Fitting a nanobody to an archaeal riboflavin kinase

This site on an archaeal riboflavin kinase mixes greasy side chains with acidic loops and a few basic residues. A binder has to cover the hydrophobic surface without stranding the nearby charges, which are costly to pull out of water unless they find a partner.

The target sequence is: MWSHSSVLYNPHEIQVLKHLAMDGAMEDFIPVSSGELGRELGLSQQTASRRILDLLDKGLIQRELGARRQLIRLTEDGMKALQTEYADYVSIFEVRDRVSLRGTVVSGLGEGRYYIEQNGYREQFRRLLDMDPFVGTLNIRLAGEDRGKVQLLRRSTGIPMRGFTQGSRTFGAVKAFNALLGDIRCAVVMPQRSHHMDTIEIISEHQLRKLLDIHDGDVVELHVILRTPI

The starting nanobody is: QVQLVESGGGLVQAGGSLRLSCAASGSTVSNSITGWYRQAPGKQRELVAAILKDGDTYYADSVKGRFTISRDNAKNTVYLQMNSLKPGDTAVYYCNLIEKVRGILQFYWGQGTQVTVSS

Here is the predicted structure of the unmutated complex.
């Protein structure tokens, strides 16, 4: 049974966060009146004010005092709550074999290369993906609405790969998805305990940067296969 | 707008040769990544050969030593010389051109040309 961290907030918190985000609070601090918020959501001013304080206490919004009104912006955690909600609606309404992701190529710290060269992972890449990958990863930072699709991948089963021990080092489980960059076959690889919300790692039999003349800052579109046929 | 027109496909006996051509318009082959893919029935499209941006060539292991990709910049045309053909080379062959427009990769495809290798 997985963690229930996504149940740390209630439906009323999502309602308020969504309203604030629709008013621009994801991009900038916006002026907020508890009375107006209350009217728009069918709440008393007192209840609307309490909901704002609850969100502050949970770290889902930031508040600064302006000359006449409080100024409110969503935090990273507030945005994560909405992105999780978005992923749930995608799962409910979209029966899809694939999802498209758009993102910007970024440099990694070389960690992907180290893991991809390990025999414990390479044997599984050959067996489960029919792939003998180039030793290295292509790192893609997702932007805008595509950030929520990382959560969709995390909720999807994918192709599970077991952790293993080699020497004194333990290597964690990884989830993979078959994918296409254009028509170039590749795969998304996601460590089970990834901390990055907006970056994914891609492997391929090809050195993608050379094959496709890819440099940091280039924008690419990736088609990820969510549903693995039996 | 970029257009790619393949020609040179057909029916050939095993051990024979064919030369595929791909005429490009709307973009230049000398300033692009160009290549050939193939798709056999029931299989995924696979990269067969490419000329990379720096002029290096790529070949799939299954065709190395038998196929040669080249280009003629003056004619804006890419070629695939296919020698020692095998029945397993039977597929629709697609020309491909890749370029960046405002930092975004764009993939362009021809209509495909059928190559059939009989025993």
């Amino acid at each position: 049974m997985w963690s229930h961290s996504s149940v740390l907030y209630n439906p009323h918190e999502i309602q308020v966060l969504k309203h604030l985000a629709m008013d621009g609070a994801m991009e900038d601090f916006i002026p907020v009146s508890s009375g107006e918020l209350g009217r728009e959501l069918g709440l008393s001013q007192q209840t609307a004010s309490r909901r704002i304080l609850d969100l502050l206490d949970k770290g889902l919004i930031q508040r600064e005092l302006g000359a006449r009104r409080q100024l409110i912006r969503l935090t990273e955690d507030g945005m994560k709550a909405l992105q999780t909600e978005y992923a749930d609606y995608v799962s409910i309404f979209e029966v899809r074999d694939r999802v498209s992701l758009r993102g910007t190529v970024v440099s990694g710290l070389g960690e992907g290369r180290y893991y991809i060269e390990q025999n414990g992972y390479r044997e599984q890449f050959r067996r489960l993906l029919d792939m003998d990958p180039f030793v290295g990863t292509l790192n893609i930072r997702l932007a805008g609405e595509d950030r929520g699709k990382v959560q969709l991948l995390r909720r999807s089963t994918g192709i599970p790969m077991r952790g293993f021990t080699q020497g004194s080092r333990t290597f964690g489980a990884v989830k993979a998805f078959n994918a296409l960059l254009g028509d170039i076959r590749c795969a998304v690889v996601m460590p089970q305990r990834s901390h990055h919300m907006d970056t994914i790692e891609i492997i391929s039999e090809h050195q993608l940067r050379k094959l496709l003349d890819i440099h940091d800052g280039d924008v690419v579109e990736l088609h990820v296969i969510l549903r693995t046929p039996i | 707008q970029v257009q790619l027109v393949e020609s040179g496909g057909g029916l050939v006996q095993a051990g024979g040769s064919l030369r595929l051509s791909c005429a490009a318009s709307g973009s230049t082959v000398s300033n692009s990544i160009t290549g050939w893919y193939r798709q056999a029935p029931g299989k995924q499209r696979e990269l067969v050969a490419a000329i990379l941006k720096d002029g290096d060539t790529y070949y799939a292991d299954s065709v190395k030593g038998r196929f040669t990709i080249s280009r003629d910049n003056a004619k804006n045309t890419v070629y695939l010389q296919m020698n020692s053909l095998k029945p397993g080379d039977t597929a629709v062959y697609y020309c491909n051109l890749i370029e960046k427009v405002r930092g975004i990769l764009q993939f362009y495809w021809g209509q495909g040309t059928q190559v059939t290798v009989s025993s």

All structures and outcomes here are computed, not measured, and real binding may differ. Residues are numbered sequentially along each chain, not by an antibody scheme.

At the start, the nanobody's CDR3 loop pairs backbone to backbone with target Val219, CDR2 sits by target Lys210, and framework residues reach target Asp183 and Ile184. Each variant is made from the best design so far, the incumbent, and compared with it.

How is binding affected by K53V and I104E?

Result: Positively, in the prediction, and this variant becomes the incumbent. In CDR3, Glu104 keeps the isoleucine's contact with target Val219 and adds a salt bridge to target Arg102. In CDR2, Val53 still touches target Asp213 but gives up the lysine's salt bridge. The new charge pair may outweigh the lost one, though neither mutation is tested alone.

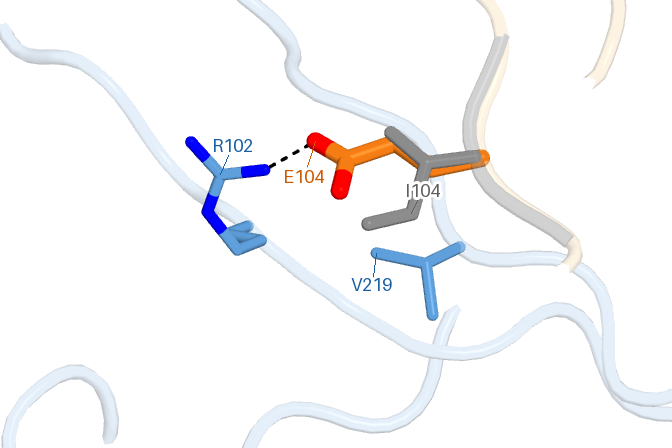
I104E beside target Arg102 and Val219, with the old side chain gray, the new one orange and target residues blue. Here and below, any dashes link polar atoms that lie close in one sampled model; some don't hold up in repeat predictions, and the text doesn't count them.

Suppose L52Y and G103R were present. Would the nanobody be a poorer binder?

Result: No, it is predicted to be about as good, and the incumbent stays. In CDR3, Arg103 adds a salt bridge to target Asp218 and hydrogen bonds to the target backbone at Asp216 and Gly217. In CDR2, Tyr52 trades contact with target Lys210 for a hydrogen bond to the backbone of target Leu211. Elsewhere, binder Asp56 and Lys100 lose salt bridges to target Lys210 and Asp213, respectively, so gains and losses may cancel.

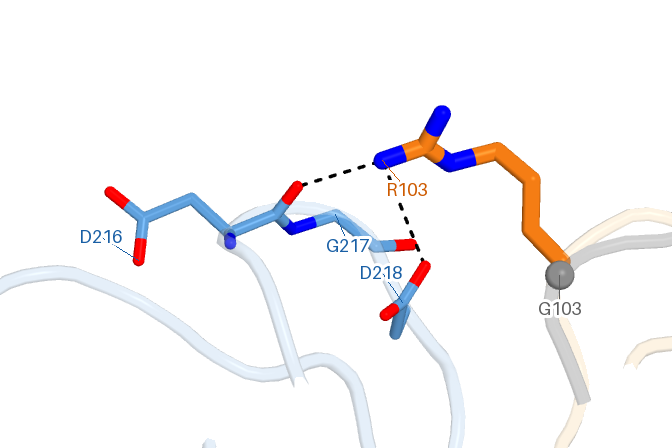
G103R with target Asp216, Gly217 and Asp218.

Do Y58R and F107V make the nanobody stick better?

Result: No, predicted binding is far worse, and both are dropped. In the incumbent, CDR2's Tyr58 rests against target His206, while CDR3's Phe107 covers target Leu181, Gly182 and Leu212. Removing these rings plausibly costs packing, but the variant cannot be placed reliably, so its contacts are unknown.

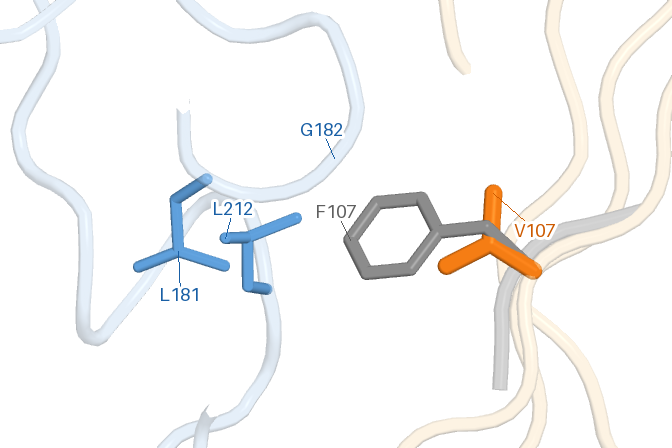
F107V laid onto the earlier design's pose, near target Leu181, Gly182 and Leu212.

If the incumbent acquires D56Y and G103A, which way does binding move?

Result: Sharply downward, in the prediction, so neither is kept. Ala103 preserves the backbone pairing with target Val219. In CDR2, Tyr56 still touches target Lys210 but cannot form the aspartate's salt bridge, and binder Leu52 and Val53 lose their packing. This suggests a loosened CDR2, although the alanine may contribute.

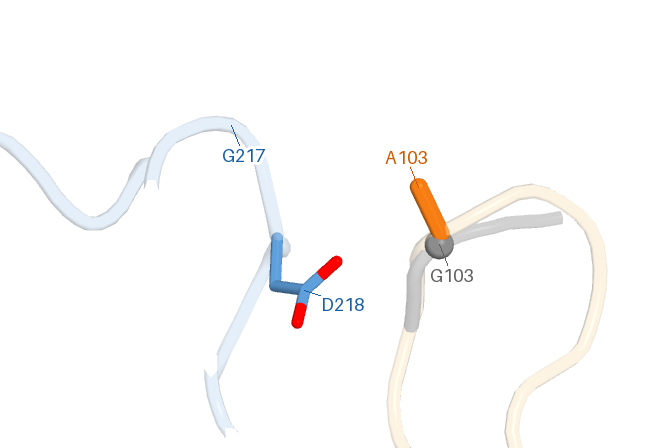
G103A near target Gly217 and Asp218.

Are T57L and G103R bad news for binding?

Result: No, they are predicted to be good news, and both carry forward. Arg103 again reaches target Asp218 and the backbone of Asp216 and Gly217, offering the acidic loop a positive charge that glycine lacks. This time no contacts are lost elsewhere. CDR2 position 57 has no stable target contact before or after, so the arginine is the likelier contributor, though an indirect effect of the leucine remains possible.

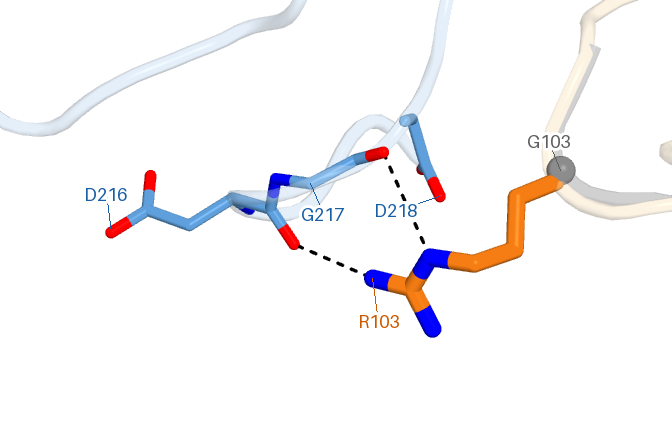
G103R beside target Asp216, Gly217 and Asp218.

What is the expected affinity change for K100L with Q106V?

Result: A large predicted decrease, and the incumbent stands. In CDR3, Lys100 forms salt bridges to target Asp213 and Asp218, and hydrogen bonds to target His215 and the Asp213 backbone. A leucine side chain can do none of that. Binder Gln106 has no lasting target contact, so suspicion falls on losing the lysine, but the variant yields no trustworthy complex to inspect.

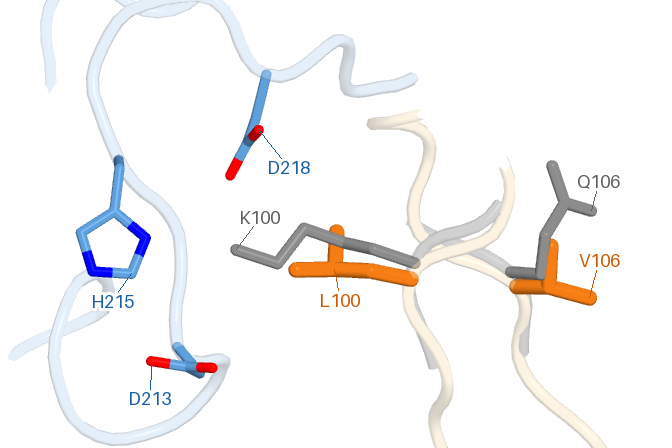
K100L and Q106V with target Asp213, His215 and Asp218.

How is binding affected by I33T and K100L?

Result: Very negatively, as modelled, and the pair is discarded. In CDR1, Ile33 lies against target Leu212, and threonine is smaller and more polar. The binder also loses the charge facing target Asp213 and Asp218. With no dependable placement of the variant, these effects cannot be separated.

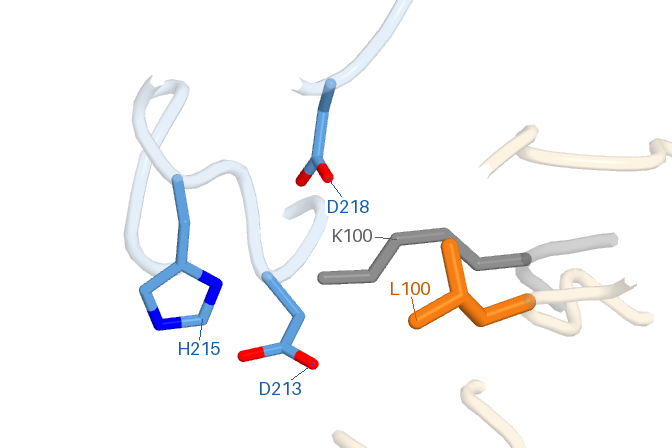
K100L laid onto the earlier design's pose, by target Asp213, His215 and Asp218.

Suppose I98A and K100L were present. Would this be a poorer binder?

Result: Yes, a far poorer one by prediction, so the incumbent stays. Leu100 touches target Asp218 but makes none of the lysine's salt bridges or hydrogen bonds, leaving a greasy group against a charge. In CDR3, Ala98 gives up only a glancing contact with target Leu212. Binder Asp54 also loses its salt bridge to target Lys210.

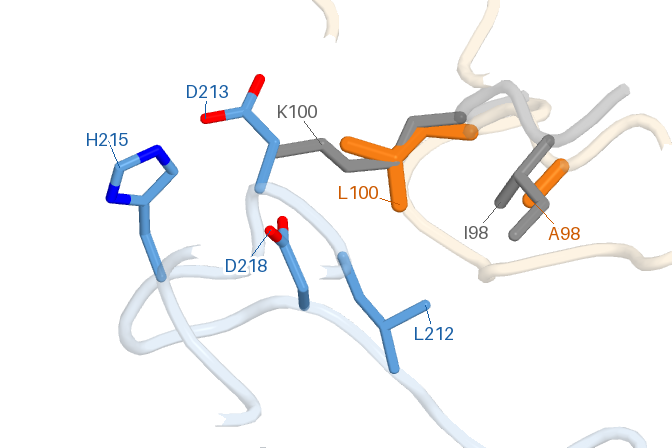
K100L and I98A with target Leu212, Asp213, His215 and Asp218.

Do I33V and K100L make the nanobody hold on more tightly?

Result: No, computed binding is much worse, and neither is kept. The shorter Val33 only grazes target Leu211, Leu212 and Asp213, where isoleucine packs against Leu212. Leu100 again meets target Asp218 without balancing its charge, probably the more serious loss.

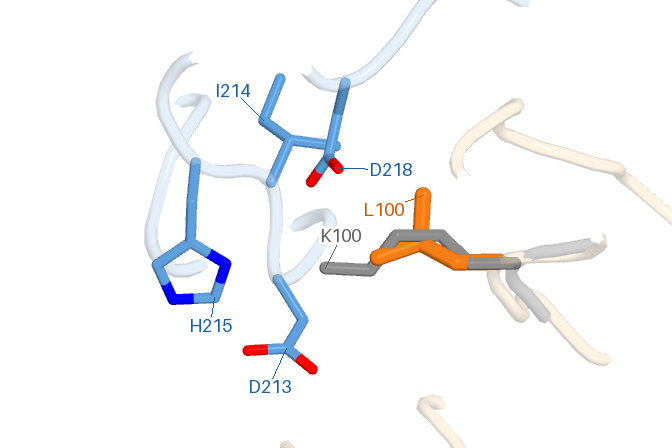
K100L among target Asp213, Ile214, His215 and Asp218.

If the incumbent acquires I33T and I98A, which way does binding move?

Result: Upward, according to the prediction, making this the new incumbent. Thr33 exchanges packing on target Leu212 for a hydrogen bond to the backbone of target Leu211, which may suit its small hydroxyl side chain. Ala98, like the isoleucine, just brushes target Leu212, and binder Arg103 loses its hydrogen bond to target Gly217. The credit belongs to the pair, and their success points to K100L as the trouble in their earlier appearances.

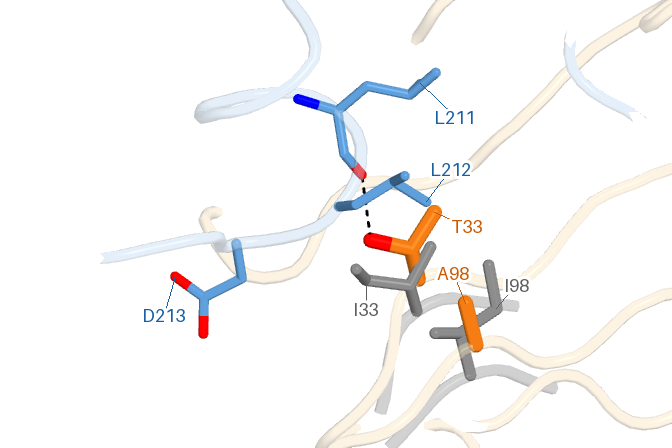
I33T and I98A near target Leu211, Leu212 and Asp213.

Are T28S and K100L bad news for binding?

Result: Yes, predicted binding falls, and both are set aside. CDR1 position 28 makes no persistent target contact with either side chain. Leu100 keeps only its packing on target Asp218, so the missing polar bonds to the acidic loop are the likely cause.

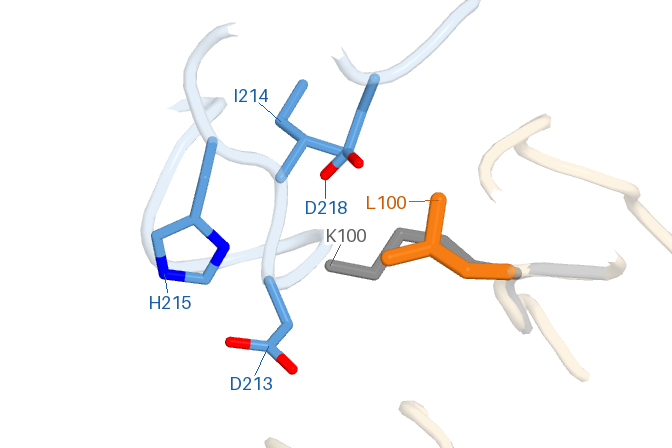
K100L beside target Asp213, Ile214, His215 and Asp218.

What affinity change is expected from N31D with K100L?

Result: A steep computed decrease, leaving the incumbent in place. CDR1's Asn31 has no stable target contact to lose, whereas Lys100 ties the binder to target Asp213 and Asp218. The variant's position is too uncertain to read new contacts, but the outcome fits the other leucine replacements at 100.

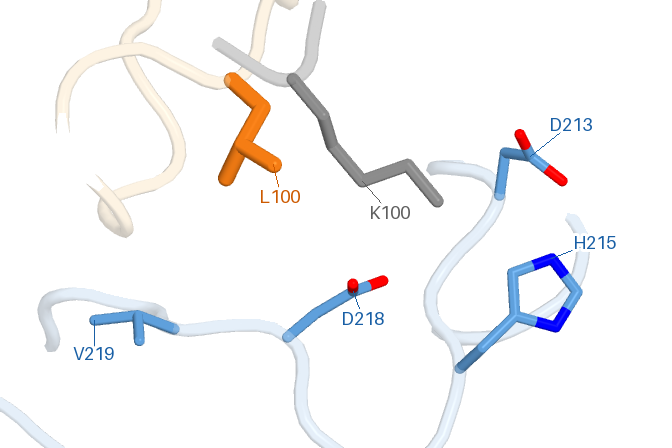
K100L laid onto the earlier design's pose, with target Asp213, His215, Asp218 and Val219.

How is binding affected by T33K and D56E?

Result: Negatively, in the prediction, so neither carries forward. Lys33 lies against target Leu211 and Leu212, replacing the threonine's hydrogen bond with a charged side chain beside hydrophobic ones. Glu56 keeps the salt bridge to target Lys210 but loses the aspartate's packing there. Either longer side chain could fit less well.

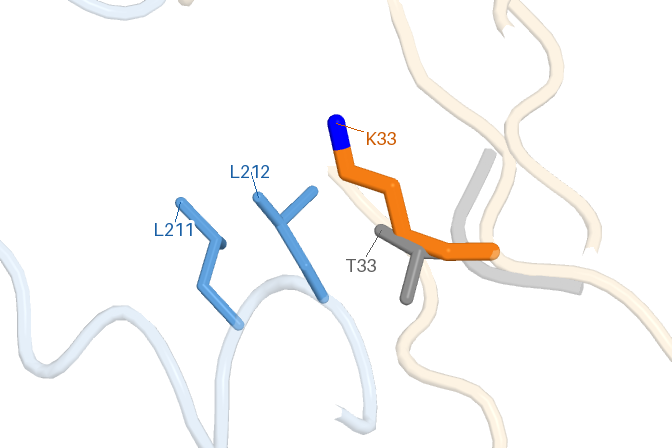
T33K next to target Leu211 and Leu212.

Suppose T28S and N31D were present. Would binding suffer?

Result: No, it is predicted to be about as good as before, and the incumbent stays. Neither CDR1 position engages the target steadily, before or after. Their apparent harmlessness here strengthens the case that K100L drives the losses when paired with either.

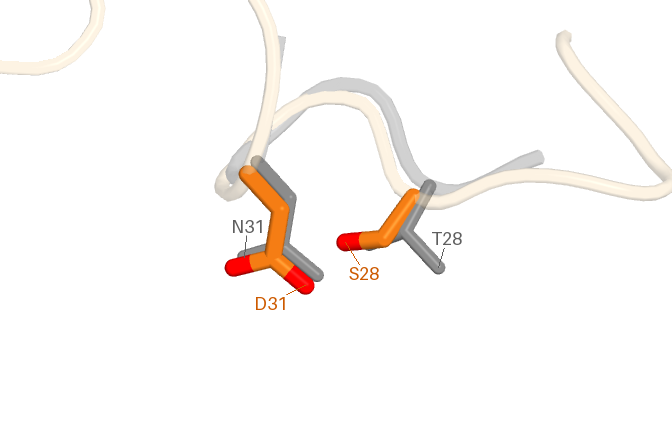
T28S and N31D, with no target residue close enough to draw.

Do K100Q and F107W make the nanobody stick better?

Result: No, modelled binding is far worse, and the pair is dropped. Gln100 keeps the hydrogen bond to the backbone of target Asp213 but, being neutral, forms no salt bridges. The bulkier Trp107 retains the phenylalanine's contacts and reaches target Ile184. The binder shifts, with its Tyr37 leaving target Ile184 and its Leu105 leaving target Ile214. Lost charge, added bulk or both could be responsible.

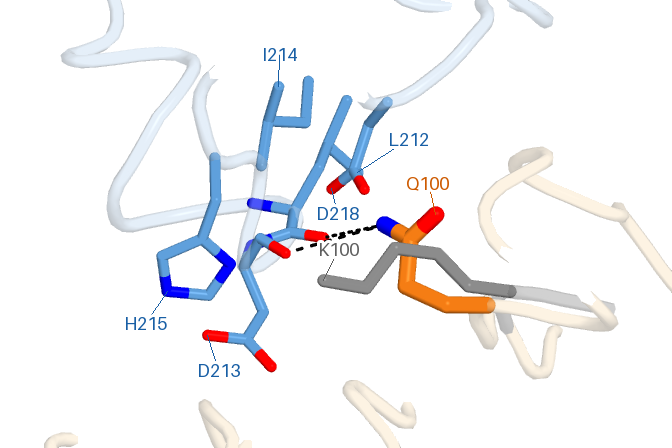
K100Q with target Leu212, Asp213, Ile214, His215 and Asp218.

If the incumbent acquires N31D and T34N, where does binding go?

Result: Probably nowhere, as the prediction stays flat and the incumbent remains. Neither CDR1 position holds a target contact in either form. Framework Tyr37 loses its packing on target Ile184, apparently at little cost.

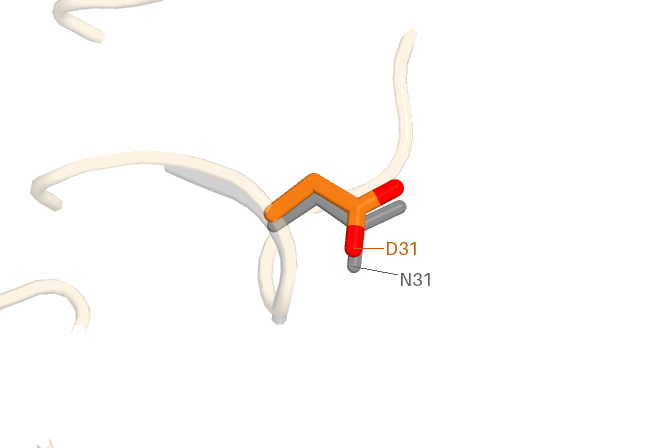
N31D, with no target residue near enough to show.

Are D56N and Y58L bad news for binding?

Result: Yes, binding is predicted to weaken, and neither is kept. Asn56 resembles aspartate in shape but lacks its charge, and only skims target Lys210. Leu58 makes faint contact with target His206 and Leu211, where the tyrosine ring packs on His206. Framework contacts rearrange too, with binder Leu47 moving from target Leu211 to His206. Both mutations plausibly loosen CDR2's hold.

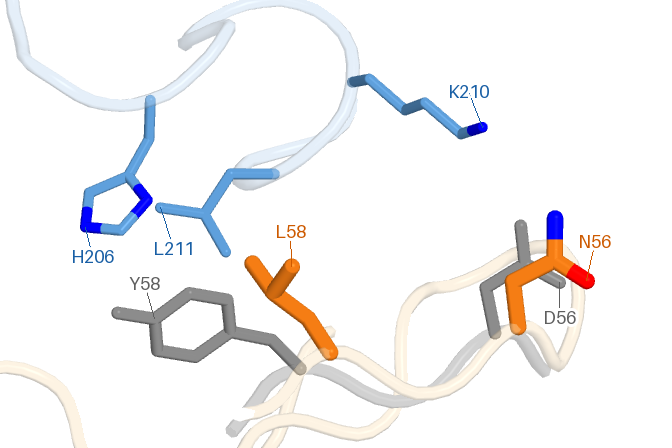
D56N and Y58L near target His206, Lys210 and Leu211.

The best design overall carries I33T, K53V, T57L, I98A, G103R and I104E. It is predicted to bind far better than the start, with a confidently modelled interface.

Its sequence is: QVQLVESGGGLVQAGGSLRLSCAASGSTVSNSTTGWYRQAPGKQRELVAAILVDGDLYYADSVKGRFTISRDNAKNTVYLQMNSLKPGDTAVYYCNLAEKVRRELQFYWGQGTQVTVSS

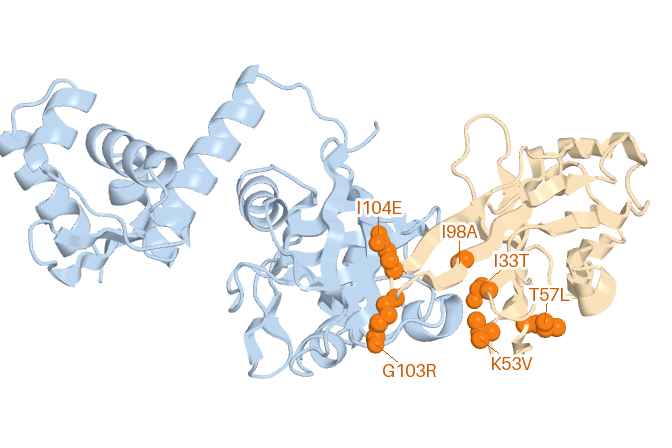
The whole final complex, with the target pale blue, the binder pale orange and side chains that differ from the start as orange spheres.

The predictions favor a binder that answers this target's charges locally. Binder Lys100 and Arg103 meet the acidic loop around target Asp213 and Asp218, binder Glu104 pairs with target Arg102, and binder Asp54 and Asp56 face target Lys210. Alongside these, CDR3 pairs with the backbone of target Val219, while its Leu105 and Phe107 cover the hydrophobic patch around target Leu212. The favored design also has a small hydrogen-bonding residue at 33 and an aromatic ring at 58.

Because mutations come in pairs, the preferences at single positions are inferences. The best supported is to keep Lys100, since every variant that neutralizes it has weaker predicted binding. The predictions also discourage replacing the short acid at 56, putting lysine at 33, removing the ring at 58 or resizing Phe107. Binder positions 28, 31 and 34 appear to tolerate the modest changes tried, without any evident gain.